Biochemist: This site on L-fucose mutarotase is mostly loop, with prolines and an isoleucine lying among polar and charged side chains. A binder has to cover the nonpolar surfaces while compensating the polar groups that lose their water. How does a nanobody manage both?

The target sequence is: MLKQRLIHPDILEALAAAGHGSKILITDGNYPASTRLGDNAGLVYLNLAPGMLSVTDVLKVILTAIPVEEAAVMEPETGPEPSIFNEFRALLPDVPLQAYNRFEFYEEASGPDTCLQIVTGEQRIYANLLLTIGVVA

The starting nanobody is: DVQLVESGGGLVQAGGSLRLSCAASGFTSDRTDEYWGRQAPGKGREWVSGIEWYDDSTYYADSVKGRFTISRDNAKNTLYLQMNNLKPEDTALYYCARRPQDPDESDYWGQGTQVTVSS

Co-folded model of the target and the binder:
Amino acid sequence: MLKQRLIHPDILEALAAAGHGSKILITDGNYPASTRLGDNAGLVYLNLAPGMLSVTDVLKVILTAIPVEEAAVMEPETGPEPSIFNEFRALLPDVPLQAYNRFEFYEEASGPDTCLQIVTGEQRIYANLLLTIGVVA
Amino acid sequence: DVQLVESGGGLVQAGGSLRLSCAASGFTSDRTDEYWGRQAPGKGREWVSGIEWYDDSTYYADSVKGRFTISRDNAKNTLYLQMNNLKPEDTALYYCARRPQDPDESDYWGQGTQVTVSS
């Protein structure tokens, strides 16, 4: 076992091959992961059971391995902002959230720059997060 | 057919209280985020308070924090808004909404109940 927070072999492989501007998608349990996958993206399933790992559980581990320069969320068409966006802001205090509507989010997340898509069993609604890898200083 | 019906509105003097109810019917799941909004005459819609299905996380607009309390009774399929210390600026049509888990479904809206706060 490695002496670090991130030890998942397929996630490590994808992040090691990624670089500045590569995107990482972390999805909730209802995201159409297998049908909205970008051509260059690896797909990793962590959704063993509902709620066992949240999107924010995965995000905390990912942030130990990469710098993030951009973050995007899927906003609902109407109504107040999902509460999970505040949890994302707490974990990404220097990175503003870019909001896309559902279909814009699918297009952004399935584009050629997305190298990794991680699926969770997150039960909160609109809990999808698209990260852009920054520069290691 | 799905329906949201608000009740409990009316005329009240400033400093008074009202409890709004939103009865839901025809929904196949209680796994929805639920919200109260309001629209004052000549103004845009404002989200007032919400409650999320998964962990009961609540939201309150700054203008109502400490005065309004959202709650729900899943057994009765009813959403509540307790409004205390009402002010004339709280005068509006209050409506409830449900955000379904299926993003292909539009949010469902009630017709609203009028709240009028006299000075």

Structural biologist: We can compare each variant with the working design, meaning the best one so far. Every structure and every verdict on binding is a computed prediction, not a measurement. Numbering runs sequentially along each chain and follows no antibody scheme.

Biochemist: Is the W53S variant an improvement over the starting nanobody?

Structural biologist: No, it's a predicted step backward. Trp53, in the binder's CDR2, lies against the target's Gln123 and Ile125. With serine there, the nanobody cannot be placed reliably on the target. Presumably so small a side chain cannot replace the broad indole surface. Trp53 stays.

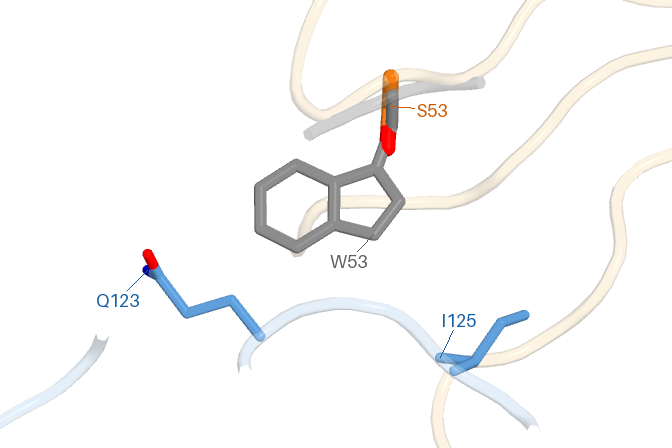
W53S is shown with the old side chain in gray, the new one in orange, and target residues Gln123 and Ile125 in blue. Dashes in these pictures mark polar contacts in a single prediction; only those that persist from model to model count as bonds in the text.

Biochemist: What does S57V do to affinity?

Structural biologist: Predicted affinity increases. Serine and valine alike only graze the target's Ser83 from this CDR2 position, but other contacts appear. The binder's framework Trp47 meets target Thr78, while its CDR3 Pro103 rests on target Tyr126 and makes a backbone hydrogen bond to target Arg102. The benefit may therefore be indirect, through how the nanobody sits. Val57 joins the working design.

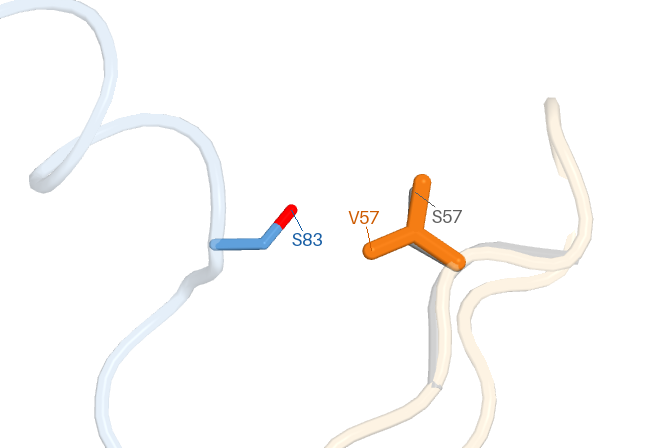
S57V is shown with target Ser83.

Biochemist: What is the expected consequence of Y54S for binding?

Structural biologist: Decline. Tyr54 in CDR2 covers the target's Gln123 and Arg124, whereas serine reaches only Gln123. The binder's Trp47 also leaves target Thr78. The ring probably supplies a useful face for those long side chains to lie against, and we keep it.

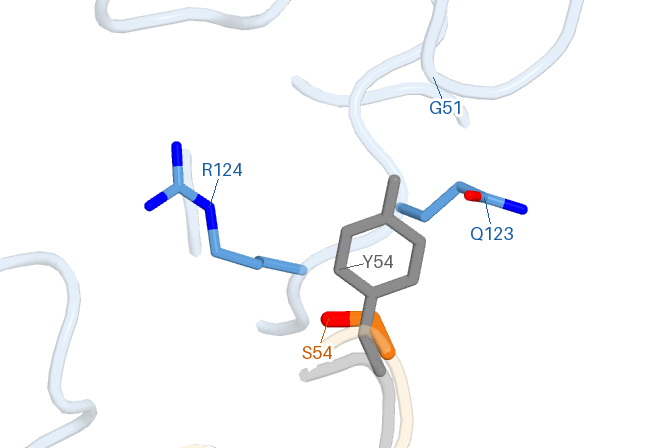
Y54S is shown with target Gly51, Gln123 and Arg124.

Biochemist: Does R31A together with E52D improve on the working design?

Structural biologist: No, predicted binding is far worse. Arg31 in CDR1 only brushes the target's Gln123 and Ile125, but Glu52 in CDR2 hydrogen-bonds to both the backbone and side chain of target Ser83. The variant has no trustworthy bound model. Aspartate keeps the charge but is one carbon shorter, so it may fall short of Ser83, though the two mutations cannot be judged separately. Neither is kept.

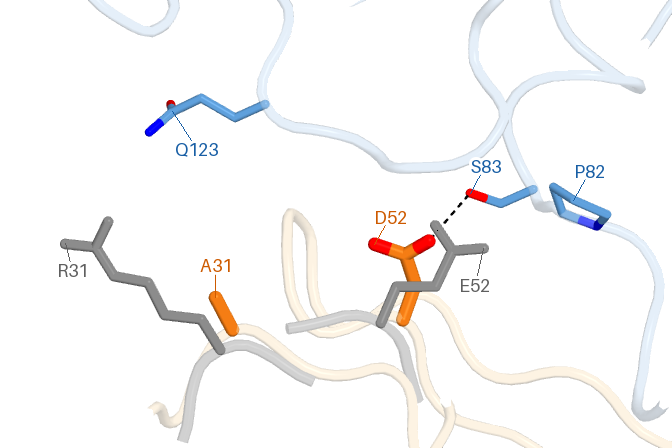
E52D and R31A are shown with target Pro82, Ser83 and Gln123.

Biochemist: How does affinity respond to R99L with P100Y?

Structural biologist: It is predicted to fall sharply. In CDR3, Arg99 lies against the target's Pro76 and Tyr126 and hydrogen-bonds to the backbone of its Thr78 and Pro80, while the binder's Pro100 scarcely meets target Ile125. The variant's placement is uncertain. Leucine cannot make those hydrogen bonds, and replacing proline may also loosen the loop. We drop both mutations.

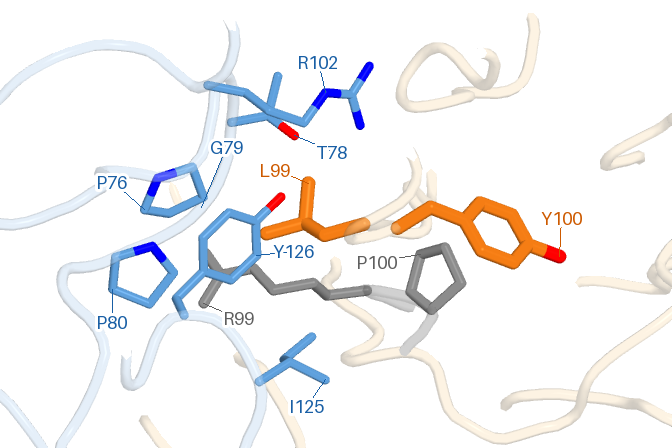
R99L and P100Y are shown with target Pro76, Thr78, Gly79, Pro80, Arg102, Ile125 and Tyr126.

Biochemist: Give me a brief verdict on R31V with Y35F.

Structural biologist: A large predicted decline. Both sit in CDR1, where Arg31 skims the target's Gln123 and Ile125, and Tyr35 rests on its Gly79 and Pro80. No convincing complex emerges for the variant. Phenylalanine keeps the ring, so the missing hydroxyl or the change at position 31 could be responsible, but the contacts don't settle it. The working design stands.

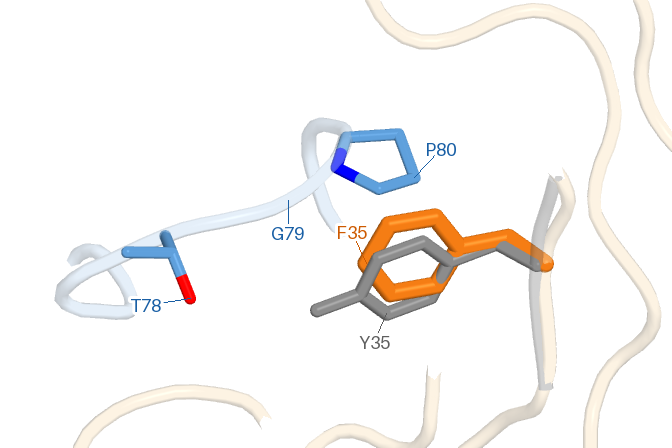
Y35F is shown with target Thr78, Gly79 and Pro80, with the variant laid onto the earlier design's pose.

Biochemist: Is Y35Q with W53H an improvement?

Structural biologist: No, it's modelled as a long step backward. It replaces the binder's Tyr35, against target Gly79 and Pro80, and its Trp53, against target Gln123 and Ile125. The bound arrangement becomes unreliable. More polar side chains with less flat surface plausibly cover these patches poorly, although I can't apportion the loss. Both original residues stay.

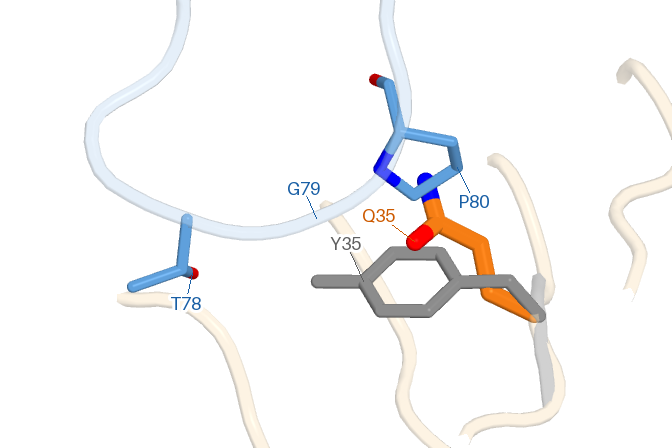
Y35Q is shown with target Thr78, Gly79 and Pro80, with the variant superimposed on the earlier design's pose.

Biochemist: Evaluate the effect of Y59N on affinity.

Structural biologist: Computed affinity increases. Tyr59 in CDR2 presses on the target's Pro80, while asparagine sits lightly by Pro80 and Glu81. Elsewhere, the binder's Tyr35 and Gln101 gain hydrogen bonds to target Thr78 and Asn30, respectively. Its Pro103 trades packing against target Arg102 for Met74, and its Trp47 leaves target Thr78. Perhaps the smaller residue lets the surrounding interface settle better. Asn59 is carried forward.

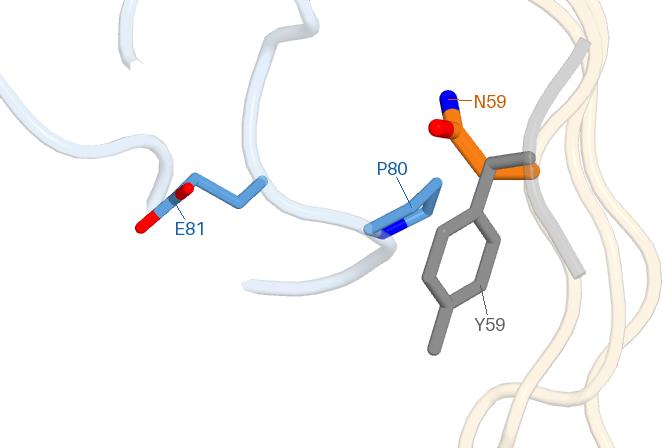
Y59N is shown with target Pro80 and Glu81.

Biochemist: How would you sum up D107Q?

Structural biologist: A steep predicted decline. At this CDR3 position, both aspartate and glutamine hydrogen-bond to the target's Thr78. However, the binder's Gln101 loses its bond to target Asn30, its Pro103 shifts from target Met74 back to Arg102, and its Asp104 loses packing against that arginine. Binder Tyr35 gains packing against target Thr78. Removing the negative charge may unsettle CDR3, but these shifts don't clearly explain so large a loss. Asp107 stays.

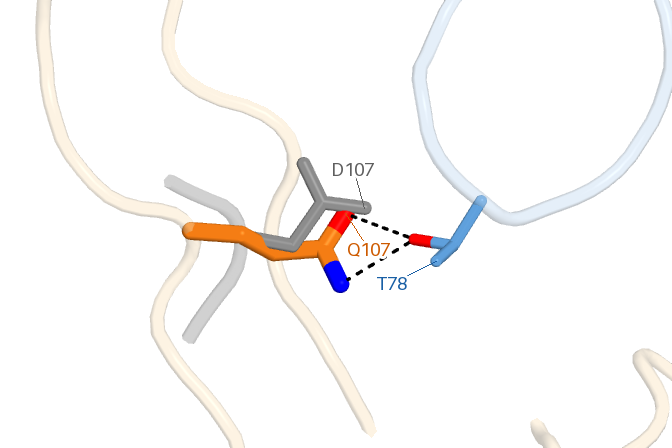
D107Q is shown with target Thr78.

Biochemist: Is T32F with Q101P better than the working design?

Structural biologist: Yes, a predicted improvement. Position 32 in CDR1 hardly touches the target's Ile125 before or after. In CDR3, Pro101 keeps glutamine's contact with Ile125 but gives up the hydrogen bond to target Asn30. The binder's Arg99 now reaches Ile125 too, while its Asp104 loses packing against target Arg102. Proline may stiffen the loop in a useful shape, but neither mutation can take the credit alone. Both enter the working design.

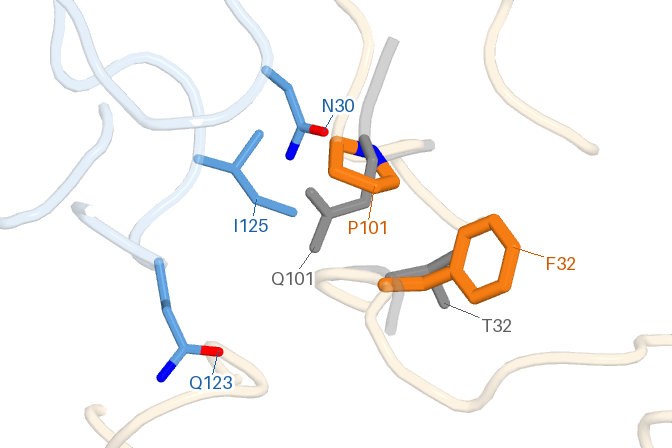
Q101P and T32F are shown with target Asn30, Gln123 and Ile125.

Biochemist: What happens to affinity with Y54L?

Structural biologist: It is expected to decrease. Leucine in this CDR2 position still meets the target's Gln123 and Arg124, so no lost partner explains it. A flat ring may simply fit them better than a branched aliphatic group. Tyr54 remains.

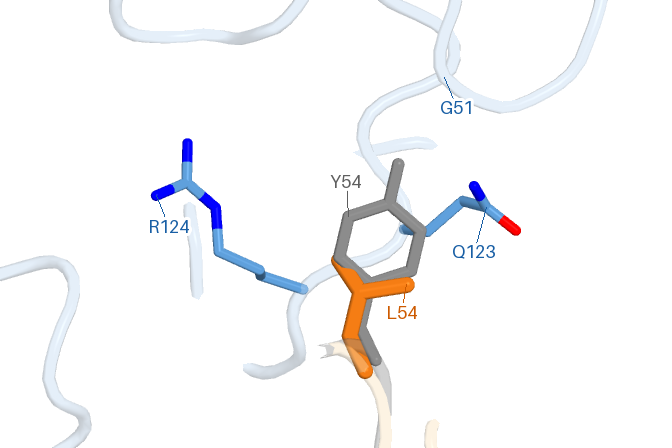
Y54L is shown with target Gly51, Gln123 and Arg124.

Biochemist: What is your prediction for P100W?

Structural biologist: Decline. Tryptophan, like proline, makes only glancing contact with the target's Ile125, so its bulk adds no partner. The contacts don't explain the loss, though proline's constrained backbone may help shape CDR3. We keep Pro100.

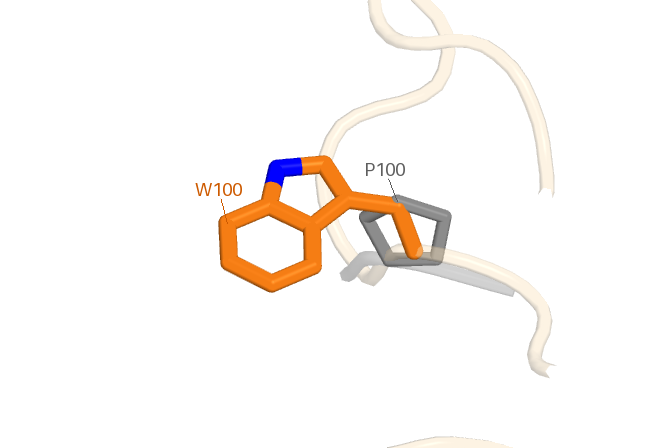
P100W is shown with no target residue close enough to be drawn.

Biochemist: Does D33W with R99F improve binding?

Structural biologist: No, it's predicted to be much weaker. Asp33 in CDR1 lies against the target's Ile125. Arg99 in CDR3 spans target Pro76, Ile125 and Tyr126 while bonding to the backbone of Thr78 and Pro80. The variant finds no dependable position. Phenylalanine's ring cannot supply those bonds, and tryptophan might crowd Ile125, so either could contribute. Neither is retained.

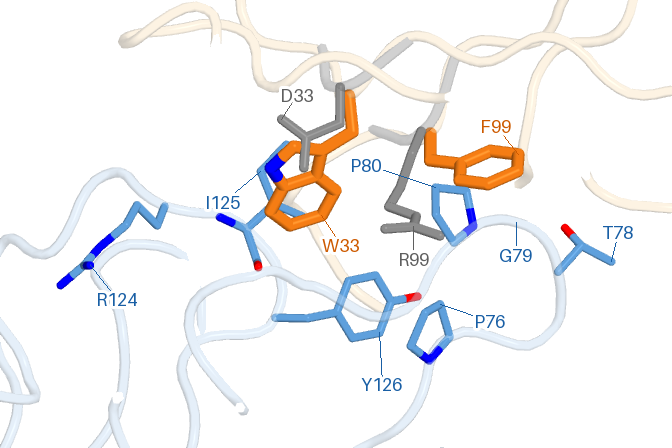
R99F and D33W are shown with target Pro76, Thr78, Gly79, Pro80, Arg124, Ile125 and Tyr126, with the variant laid onto the earlier design's pose.

Biochemist: How does P101K affect affinity?

Structural biologist: Modelled affinity decreases. Lysine keeps proline's contact with the target's Ile125 and also reaches its Asn30. That extra contact apparently fails to repay some cost, perhaps a more flexible CDR3 or a partly buried charge. Pro101 stays.

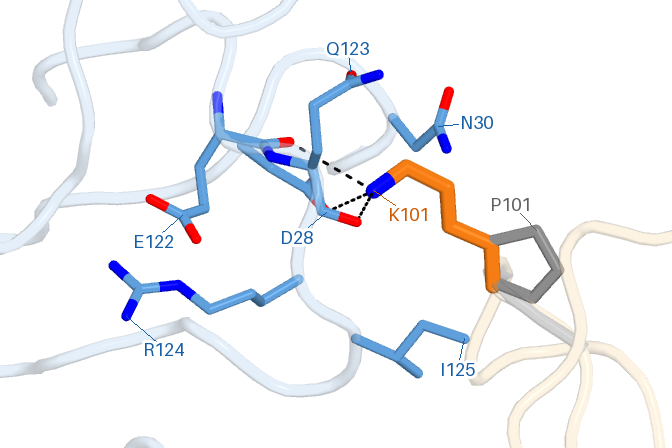
P101K is shown with target Asp28, Asn30, Glu122, Gln123, Arg124 and Ile125.

Biochemist: And the predicted consequence of Y54W?

Structural biologist: Decline. Tryptophan preserves this CDR2 position's contacts with target Gln123 and Arg124 and extends to Gly51, so the contacts alone give no reason for the loss. Since serine and leucine also fall short, I infer that tyrosine's particular shape or its hydroxyl suits the spot. We keep it.

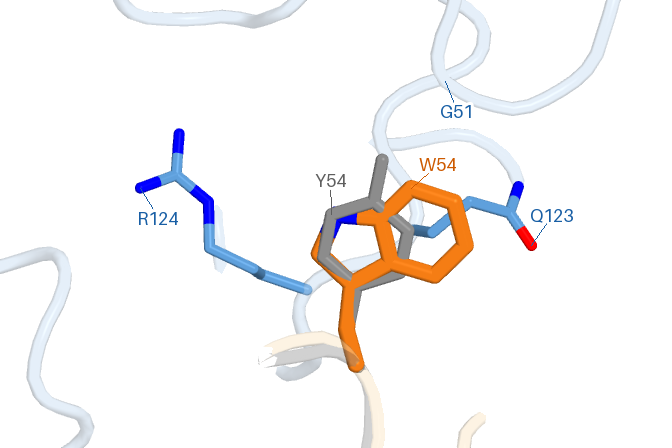
Y54W is shown with target Gly51, Gln123 and Arg124.

Biochemist: Is D104Y an improvement over the working design?

Structural biologist: No, the prediction is a step backward. Asp104 in CDR3 forms a salt bridge with the target's Arg102, and both touches and hydrogen-bonds to its Tyr106. Tyrosine still lies against Tyr106 but exchanges those polar links for a hydrogen bond to target Arg36, while the binder's Pro103 regains packing against Arg102. The charge pair and original hydrogen bond seem to be worth more, and Asp104 stays.

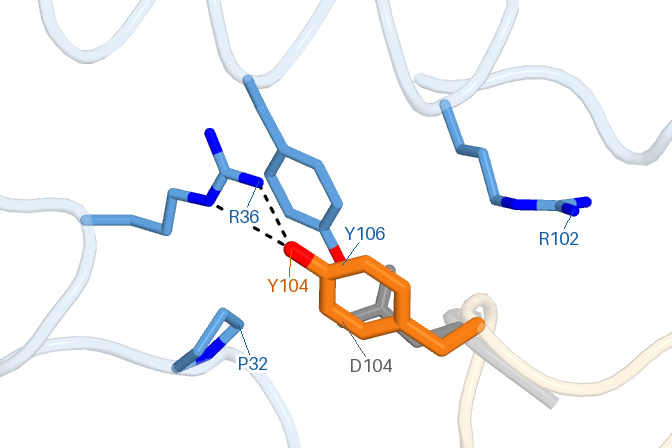
D104Y is shown with target Pro32, Arg36, Arg102 and Tyr106.

Biochemist: Which design ranks best overall?

Structural biologist: The one carrying T32F, S57V, Y59N and Q101P. It is predicted to bind far better than the start, and its interface is modelled with confidence.

Its sequence is: DVQLVESGGGLVQAGGSLRLSCAASGFTSDRFDEYWGRQAPGKGREWVSGIEWYDDVTNYADSVKGRFTISRDNAKNTLYLQMNNLKPEDTALYYCARRPPDPDESDYWGQGTQVTVSS

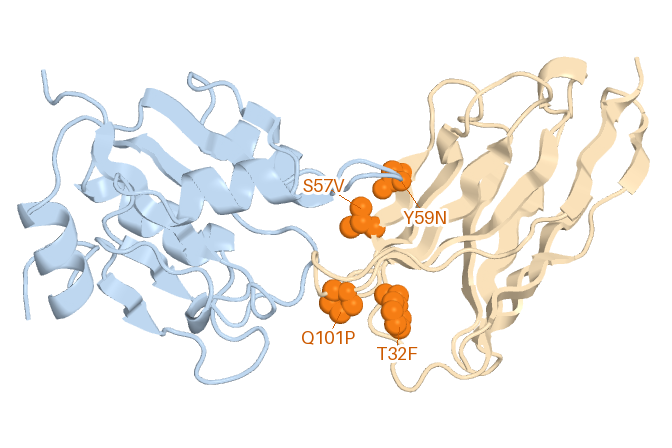
The whole final complex is shown with the target in pale blue, the binder in pale orange, and the side chains that differ from the start as orange spheres.

Biochemist: So what does this target want from a binder?

Structural biologist: Along the target's loop from Pro76 to Pro80, the predictions favor aromatic surfaces combined with hydrogen bonds. The binder's Tyr35 and Trp47 cover target Gly79 and Pro80, and its Arg99 reaches the loop's backbone. Target Thr78 makes hydrogen bonds with binder Tyr35 and Asp107 and rests against framework Trp109.

From target Gln123 to Tyr126, they favor fitted rings. The binder's Trp53 covers Gln123 and Ile125 and bonds to the Gln123 backbone, its Tyr54 meets Gln123 and Arg124, and its Pro101 and Pro103 lie against Ile125 and Tyr126, respectively. Binder carboxylates serve the polar partners, Glu52 for target Ser83 and Asp104 for target Arg102 and Tyr106. Valine at binder position 57 and asparagine at 59 are preferred, apparently for indirect reasons.

The predictions argue against shrinking the binder's Trp53 to serine, exchanging its Tyr54, replacing its prolines at 100 and 101 with larger residues, or giving up its acids at 104 and 107. Changes to its Asp33, Tyr35, Glu52 and Arg99 also look risky, though that evidence comes only from paired mutations. Overall, they favor matched shape and well-placed polar groups over added bulk.